User: The target is a response regulator from Fodinicurvata.

Target sequence: MSTILLIDDEKSILEVMGNSLGKAGYTVLSAGDGKEGLELLRSEPVDVVVTDIIMPEKEGIETIIEIRAMAKDMPILAISGGGRTRQMHFLEMSRNFGADRVLQKPFKPSDLIAELDDLLKRTQPAPTE

Starting binder: NRPEEYFRRTKELFRKFIEAVKKNYKGKSEELYRMAEEGLKRLDKVKSYKELKKLMHEFIRRAFEVLEQ

A model of the two together, with the target as the first chain:
């Protein structure tokens, strides 16, 4: 069973995505900001980090750098939102600095689950729809 | 050991970030290119994690401000 660290400053997003990830067979740890996320990463077993960069785009990049410094091989999926221009610059910067995937808002929980399954190279689950 | 190693790895990763800004915006933003050159010089002088965090935050914030006009 894989453990996801989900970092997002919106409590409702943490609840919705955490519930969906749990139903998909993941263990979910939630953090409301990058500092809390790094504390959990130090103290808990984590297999992948999902971080929302809505925690002003600048802090999201700092968090990615710090996660990579702490856990060099940790898979990181960044969630991108905001305006088209900021999104493009973040995508360019993220791919060069340690995010393994970027998932662009809006998306369904099933989209996130599919990206995580692929990123973690899980055995293909039984087909369900 | 672990604090010193974390500082060194964070510093090296941030150096790579600045170098990518320099590369990606060469010929596209003179201001970002100059900021990247100065950032690399400032990074070489950083001696503590507190200084590193301050530089990272300042640099990233300013880079996005320049990109947003």

All structures and binding outcomes here are computed, not measured.

In the binder's first helix, T10 grazes target I65 and A69, and L13 rests on R68 and A69. Binder R61 has no lasting contact. Would T10V+L13D+R61K strengthen binding?

Model: No, it is predicted to weaken it. The binder shifts: D13 moves to target N96, and binder F17 leaves I61 and I65. Losing that hydrophobic contact may be the cost, though no mutation is isolated.

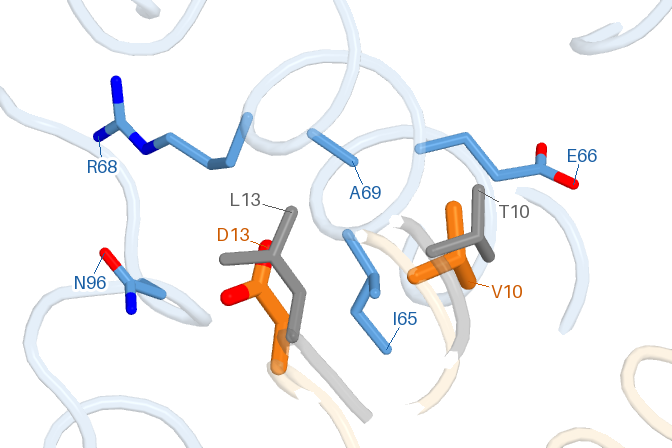
L13D and T10V near target I65, R68, A69 and N96, with old side chains gray, new ones orange and target residues blue. Throughout, dashed lines are the polar contacts of just the one model drawn; the text follows the consensus of the predictions, so the two can differ.

User: Binder Y6 lies against target E66, A69 and M70, hydrogen-bonding to the E66 backbone; binder E68 makes no contact. True or false: Y6E+E68T binds less tightly than the starting design.

Model: True, as modelled. E6 forms a salt bridge with target R42 but keeps only M70 of its old partners. The new charge pair probably cannot replace the ring's broad coverage.

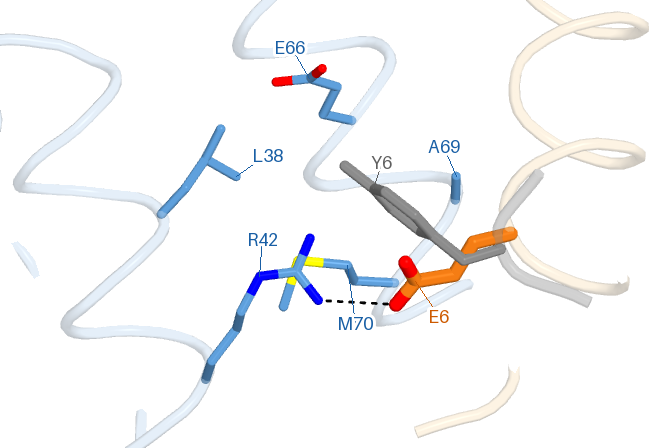
Y6E with target R42, E66, A69 and M70.

User: How does T10V+K23A+K28R alter the interaction? Binder T10 only brushes target I65 and A69, while K23 and K28 are unengaged.

Model: The predicted interaction is enhanced, and this becomes the running best. V10 settles against target A69, R28 grazes H89, and binder Y6 now hydrogen-bonds to the E66 side chain. Valine plausibly suits the nonpolar A69 better than threonine, but the credit is shared.

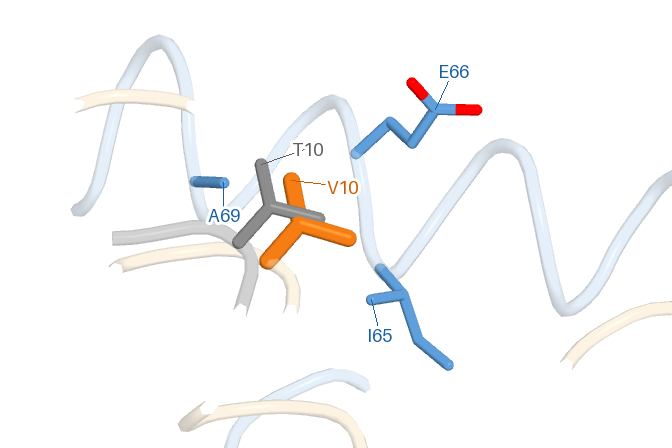
T10V with target I65, E66 and A69.

User: Binder Y6 and Y25 hydrogen-bond to target E66 and H89, respectively, and F17 sits against I61, F90 and F97. Does Y6L+F17W+Y25F raise binding?

Model: It doesn't; predicted binding falls. W17 keeps the same partners, but L6 and F25 lack hydroxyls and lose those hydrogen bonds, a likely cost.

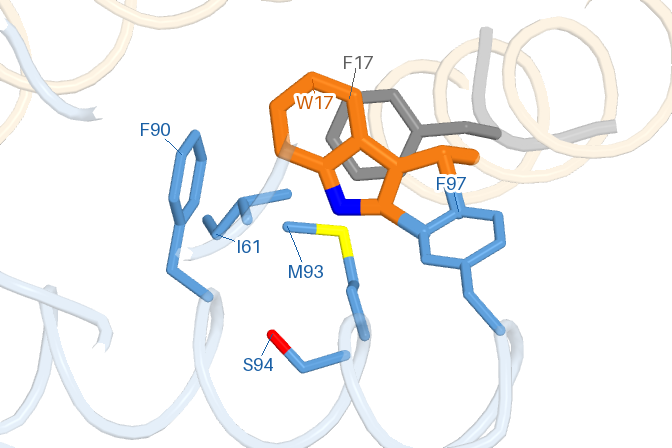
F17W among target I61, F90, M93 and F97.

User: In the binder's third helix, I60 contacts target I61 and E62, and R61 is free. F17 occupies the hydrophobic patch of target I61, F90 and F97. Which binds more tightly, F17L+I60P+R61Q or the running best?

Model: The running best, by a wide predicted margin. The variant has no reliable placement. Proline probably disrupts the helix, while leucine offers the patch less surface.

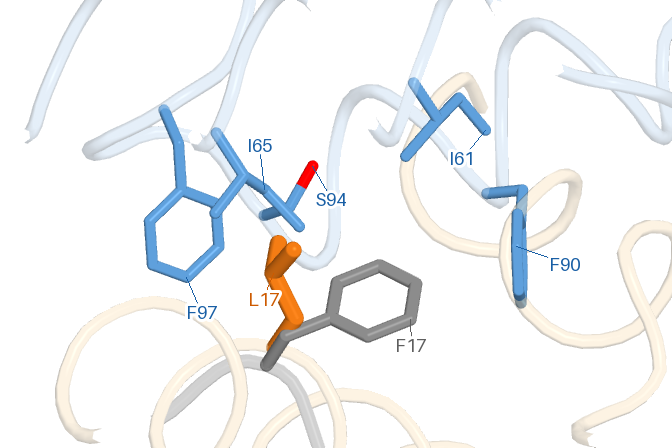
F17L, overlaid on the earlier pose, with target I61, I65, F90 and F97.

User: Binder Y6 bonds to target E66, A20 skims M93, and M56 touches I65. Is Y6L+A20P+M56Q a good or bad idea for binding?

Model: Bad; predicted affinity drops. L6 keeps target A69 and M70 without the hydrogen bond, and Q56 turns to E62. P20 may also strain the first helix.

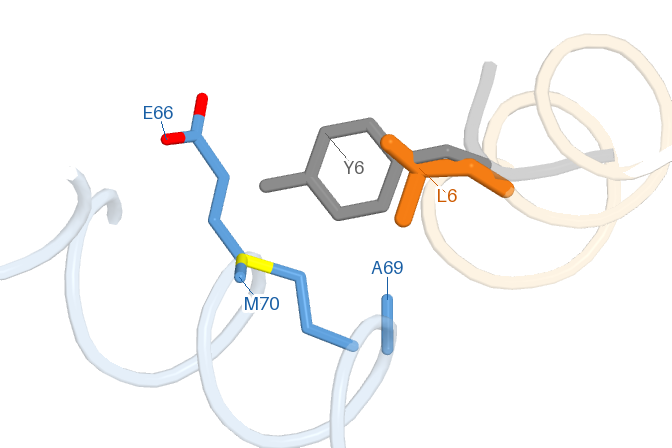
Y6L with target E66, A69 and M70.

User: Would Y6T+F17M+A63Q strengthen binding? Binder Y6 covers target A69 and M70, F17 the hydrophobic patch, and A63 touches F90.

Model: No, the model has it weakening sharply. The binder shifts, T6 loses contact, M17 retains only target F97, and Q63 meets M93. Removing both rings probably loosens the first helix's hold.

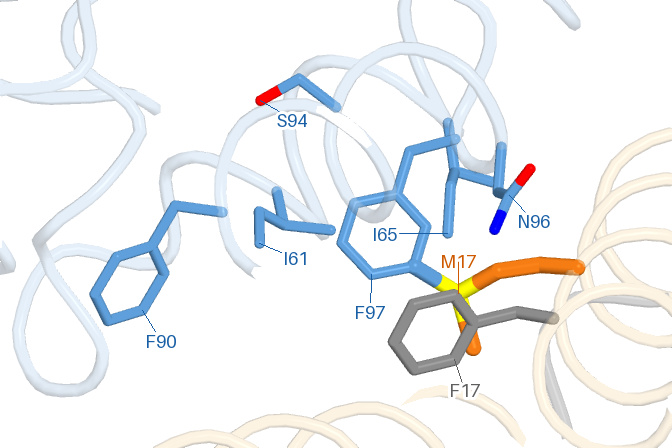
F17M with target I61, F90, N96 and F97.

User: Binder F17 sits in its patch, Y49 hydrogen-bonds to target E66, and F64 lies on K58 and F90. True or false: F17P+Y49R+F64M binds less tightly than the running best.

Model: True, far less tightly in the prediction, with no dependable pose. Losing these aromatic side chains and putting proline in a helix could each contribute.

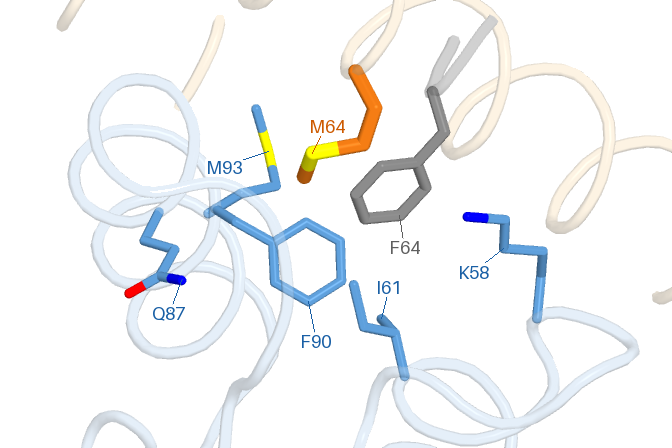
F64M with target K58, I61, F90 and M93.

User: Binder R61 is free, A63 touches target F90, and L67 touches R86 and F90. What does R61W+A63L+L67I do to the interaction?

Model: It leaves it essentially unaltered in the model, so the running best stays. L63 and I67 keep those partners, I67 adds a backbone hydrogen bond to target R86, and W61 grazes P56. Contacts lost by binder H57 and E68 may offset this.

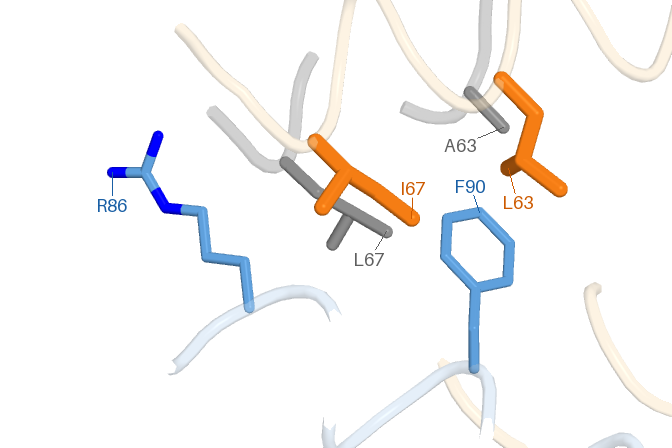
L67I and A63L with target R86 and F90.

User: Binder V10 rests on target A69, and A20 skims M93. Does V10F+A20F raise binding?

Model: No, it is expected to lower it. F10 spreads over target I65, E66 and A69, and F20 over M93 and F97, but binder Y6 and Y25 lose their hydrogen bonds. The added bulk seems to displace useful neighbors.

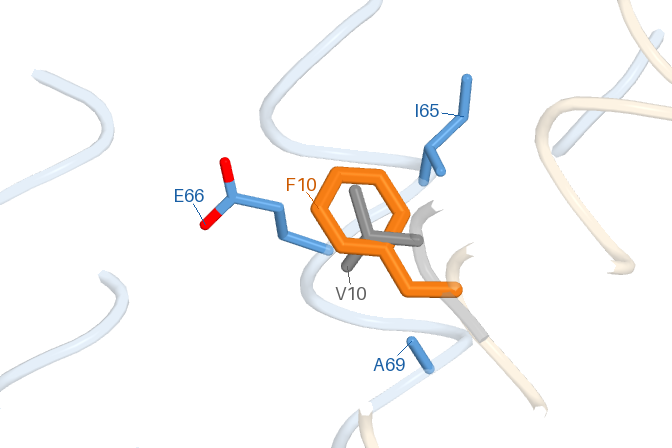
V10F with target I65, E66 and A69.

User: Binder Y6 bonds to target E66, F17 contacts I61, F90 and F97, and E68 forms a salt bridge with K58. Which binds more tightly, Y6I+F17S+E68D or the running best?

Model: The running best is predicted to, by far. I6 holds only target M70, and D68 pairs with R84 instead. S17 bonds to the N96 backbone but leaves I61 and F90, probably too small and polar to cover them.

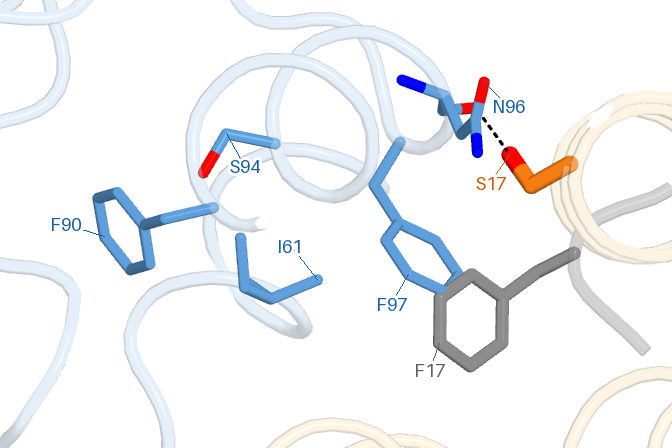
F17S with target I61, F90, N96 and F97.

User: Binder Y49 hydrogen-bonds to target E66, and I60 sits against I61 and E62. Is Y49N+I60M good or bad for binding?

Model: Bad, by the prediction. N49 loses contact, probably being too short to reach target E66. M60 trades E62 for F90, and binder Y25 releases H89.

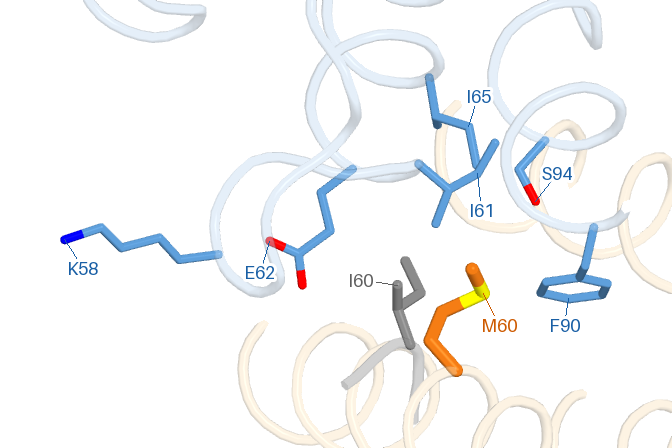
I60M with target I61, E62 and F90.

User: Binder Y6 bonds to target E66, L13 touches R68, A69 and F97, and L67 touches R86 and F90. Would Y6W+L13W+L67E tighten binding?

Model: No, predicted binding is much weaker. Both tryptophans keep their neighbors, and W13 and E67 bond to the target backbone. Binder positions 6 and 25 lose their hydrogen bonds, but the contacts hardly explain so large a drop.

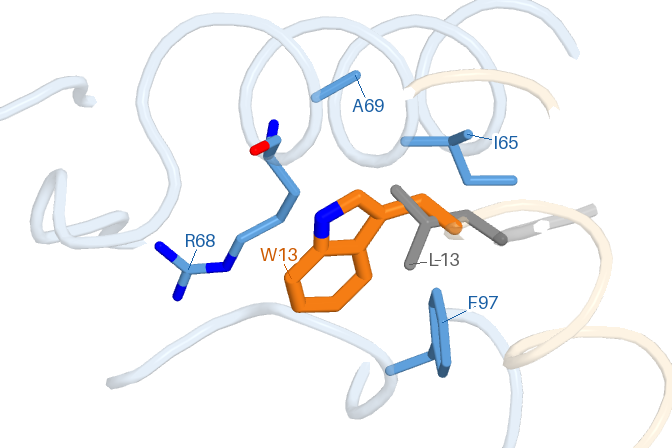
L13W with target I65, R68, A69 and F97.

User: Binder R9 hydrogen-bonds to the backbone of target A69, F14 brushes I65, and A63 touches F90. True or false: R9P+F14L+A63V binds less tightly than the running best.

Model: True, according to the model. P9 loses that bond, V63 makes no contact, and binder Y6 and V10 release target E66 and A69. Proline may distort this part of the first helix.

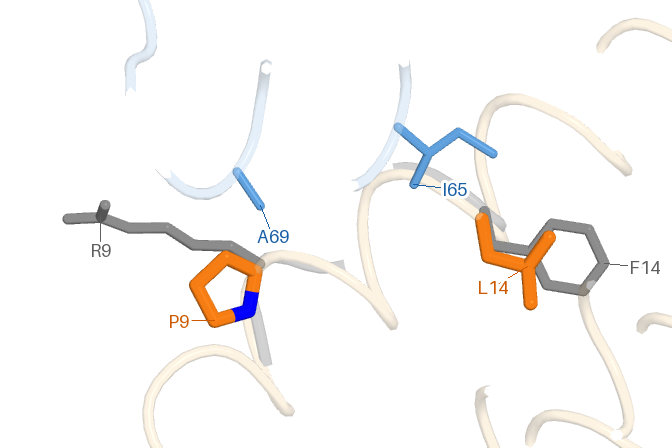
R9P and F14L with target I65 and A69.

User: Binder L13 touches target R68, A69 and F97, R28 grazes H89, and I60 contacts I61 and E62. How does L13F+R28Y+I60L change the interaction?

Model: The computed interaction is greatly diminished. F13 loses target F97, Y28 is unengaged, and binder Y25 loses its H89 bond, while L60 keeps its partners. Shape may matter at 13 or 60, though the contacts leave the size of the loss unexplained.

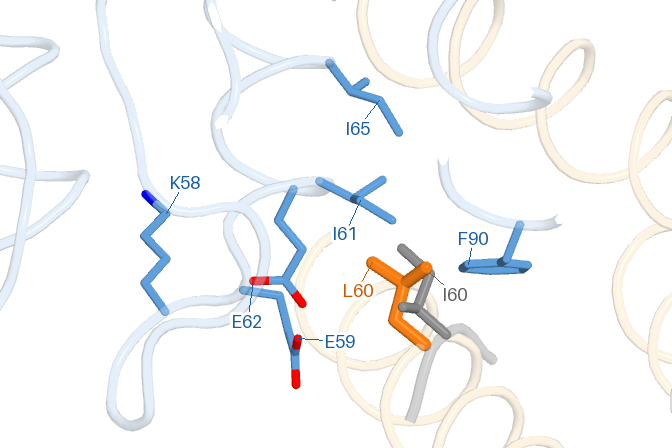
I60L with target K58, I61, E62 and I65.

User: Binder L13 lies on target R68, A69 and F97, A20 skims M93, and E38, in the second helix, is off the interface. Does L13E+A20G+E38D raise binding?

Model: It does in the prediction, giving a new running best. E13 stays on target R68 and A69, while binder Y6, F14 and M56 gain contact with E66, I65 and E62, respectively. Glutamate may complement R68 with a reach that aspartate lacked, though no salt bridge appears. G20 makes no contact but could allow a closer fit.

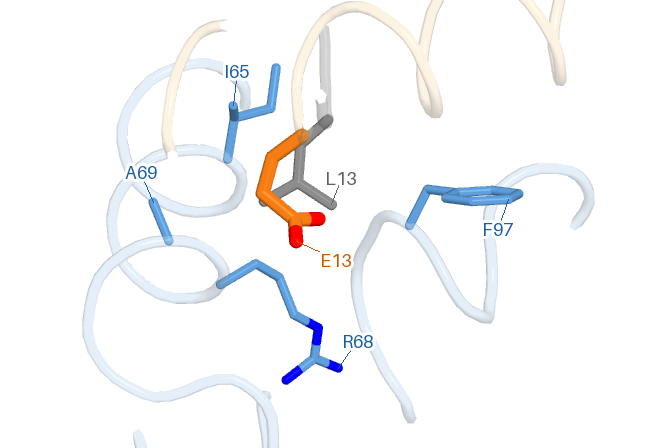
L13E with target I65, R68, A69 and F97.

User: Binder H57 hydrogen-bonds to target E62, I60 lies against I61 and E62, and E68 pairs with K58. Which binds more tightly, H57L+I60E+E68Q or the running best?

Model: The running best, by a large modelled margin; the variant finds no trustworthy pose. A likely problem is that E60 would put negative charge beside the target's hydrophobic I61 and acidic E62, while L57 cannot keep the hydrogen bond.

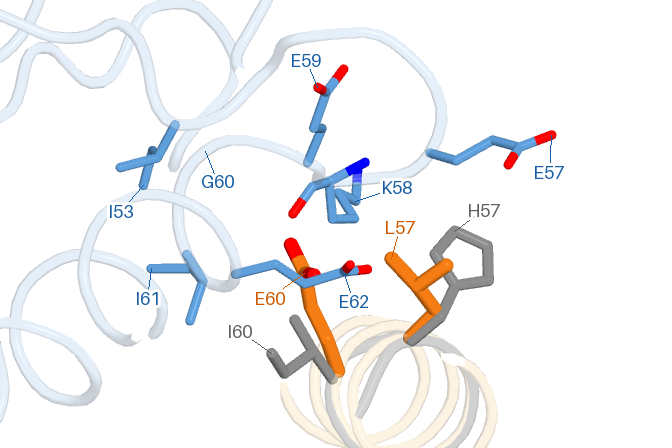
I60E and H57L, overlaid on the earlier pose, with target E59, I61 and E62.

User: Binder F14 touches target I65, K16 is free, and F64 spans K58, I61 and F90. Is F14Y+K16I+F64L a good idea for binding?

Model: No, expected affinity drops. Y14 keeps target I65 and I16 grazes N96, but L64 retains only F90, and binder E68 loses its salt bridge. Leucine probably covers too little here.

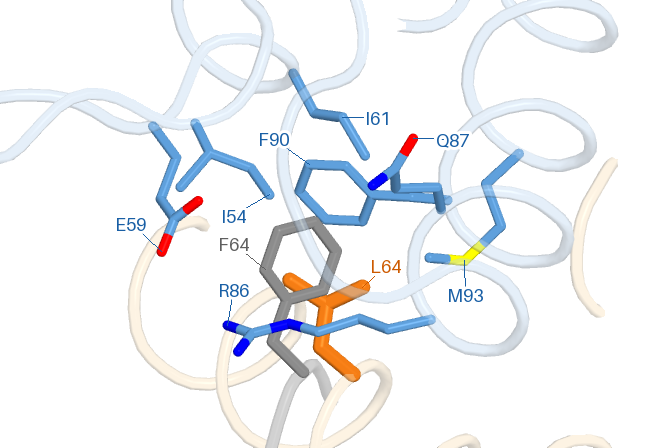
F64L with target I61, F90 and M93.

User: Binder A63 now has no lasting contact, and E68 pairs with target K58. Would A63V+E68V strengthen binding?

Model: Yes, it is predicted to, and both mutations are kept. V63 meets target M93, V68 grazes H89, binder F64 reaches P56, and the L67 backbone bonds to H89. The third helix seems to settle differently, making the salt bridge dispensable. A63V also appeared in a weaker variant, so it cannot be credited alone.

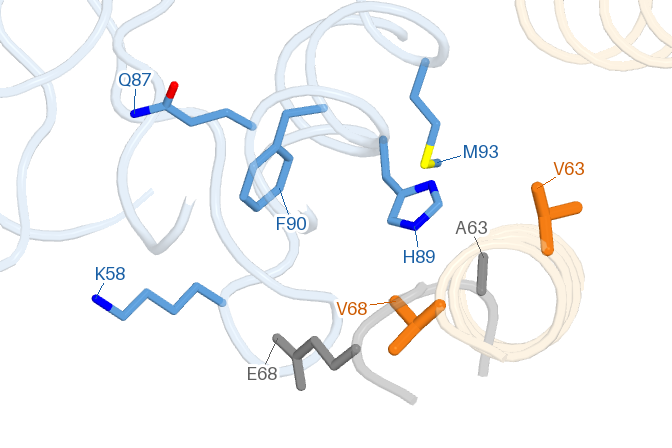
E68V and A63V with target K58, H89, F90 and M93.

User: Which design is best overall, and what does this target want?

Model: The best carries T10V+L13E+A20G+K23A+K28R+E38D+A63V+E68V. It is predicted to bind far better than the start, with a confidently modelled interface.

Final binder: NRPEEYFRRVKEEFRKFIEGVKANYKGRSEELYRMAEDGLKRLDKVKSYKELKKLMHEFIRRVFEVLVQ

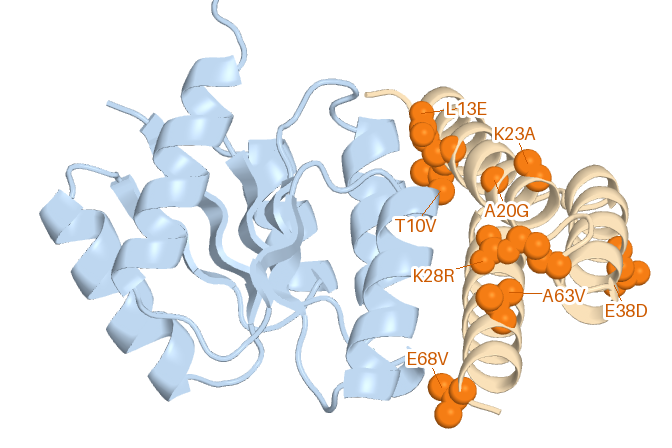
The whole final complex, with the target pale blue, the binder pale orange and side chains that differ from the start as orange spheres.

The predictions favor a hydrophobic center, with binder F17 on target I61, I65, M93 and F97, flanked by F14 on I65 and I60 on I61 and E62. Every variant replacing F17 or I60 fares worse, though always alongside other mutations. Nearby, they favor compact valines at binder 10 and 63, a ring at 64 and glutamate at 13, beside target R68.

Around that center, they favor hydrogen-bond donors and positive charges facing the target's glutamates: binder Y6, Y49 and K53 at E66, H57 at E62, and N24, Y25 and R28 at E92. Binder R9 bonds to the A69 backbone.

They disfavor helical prolines, losing the tyrosine hydroxyls, shrinking F17, charge at binder 60, and bulky rings at 10, 13 or 20. Extra contacts appear to help little when they displace existing ones.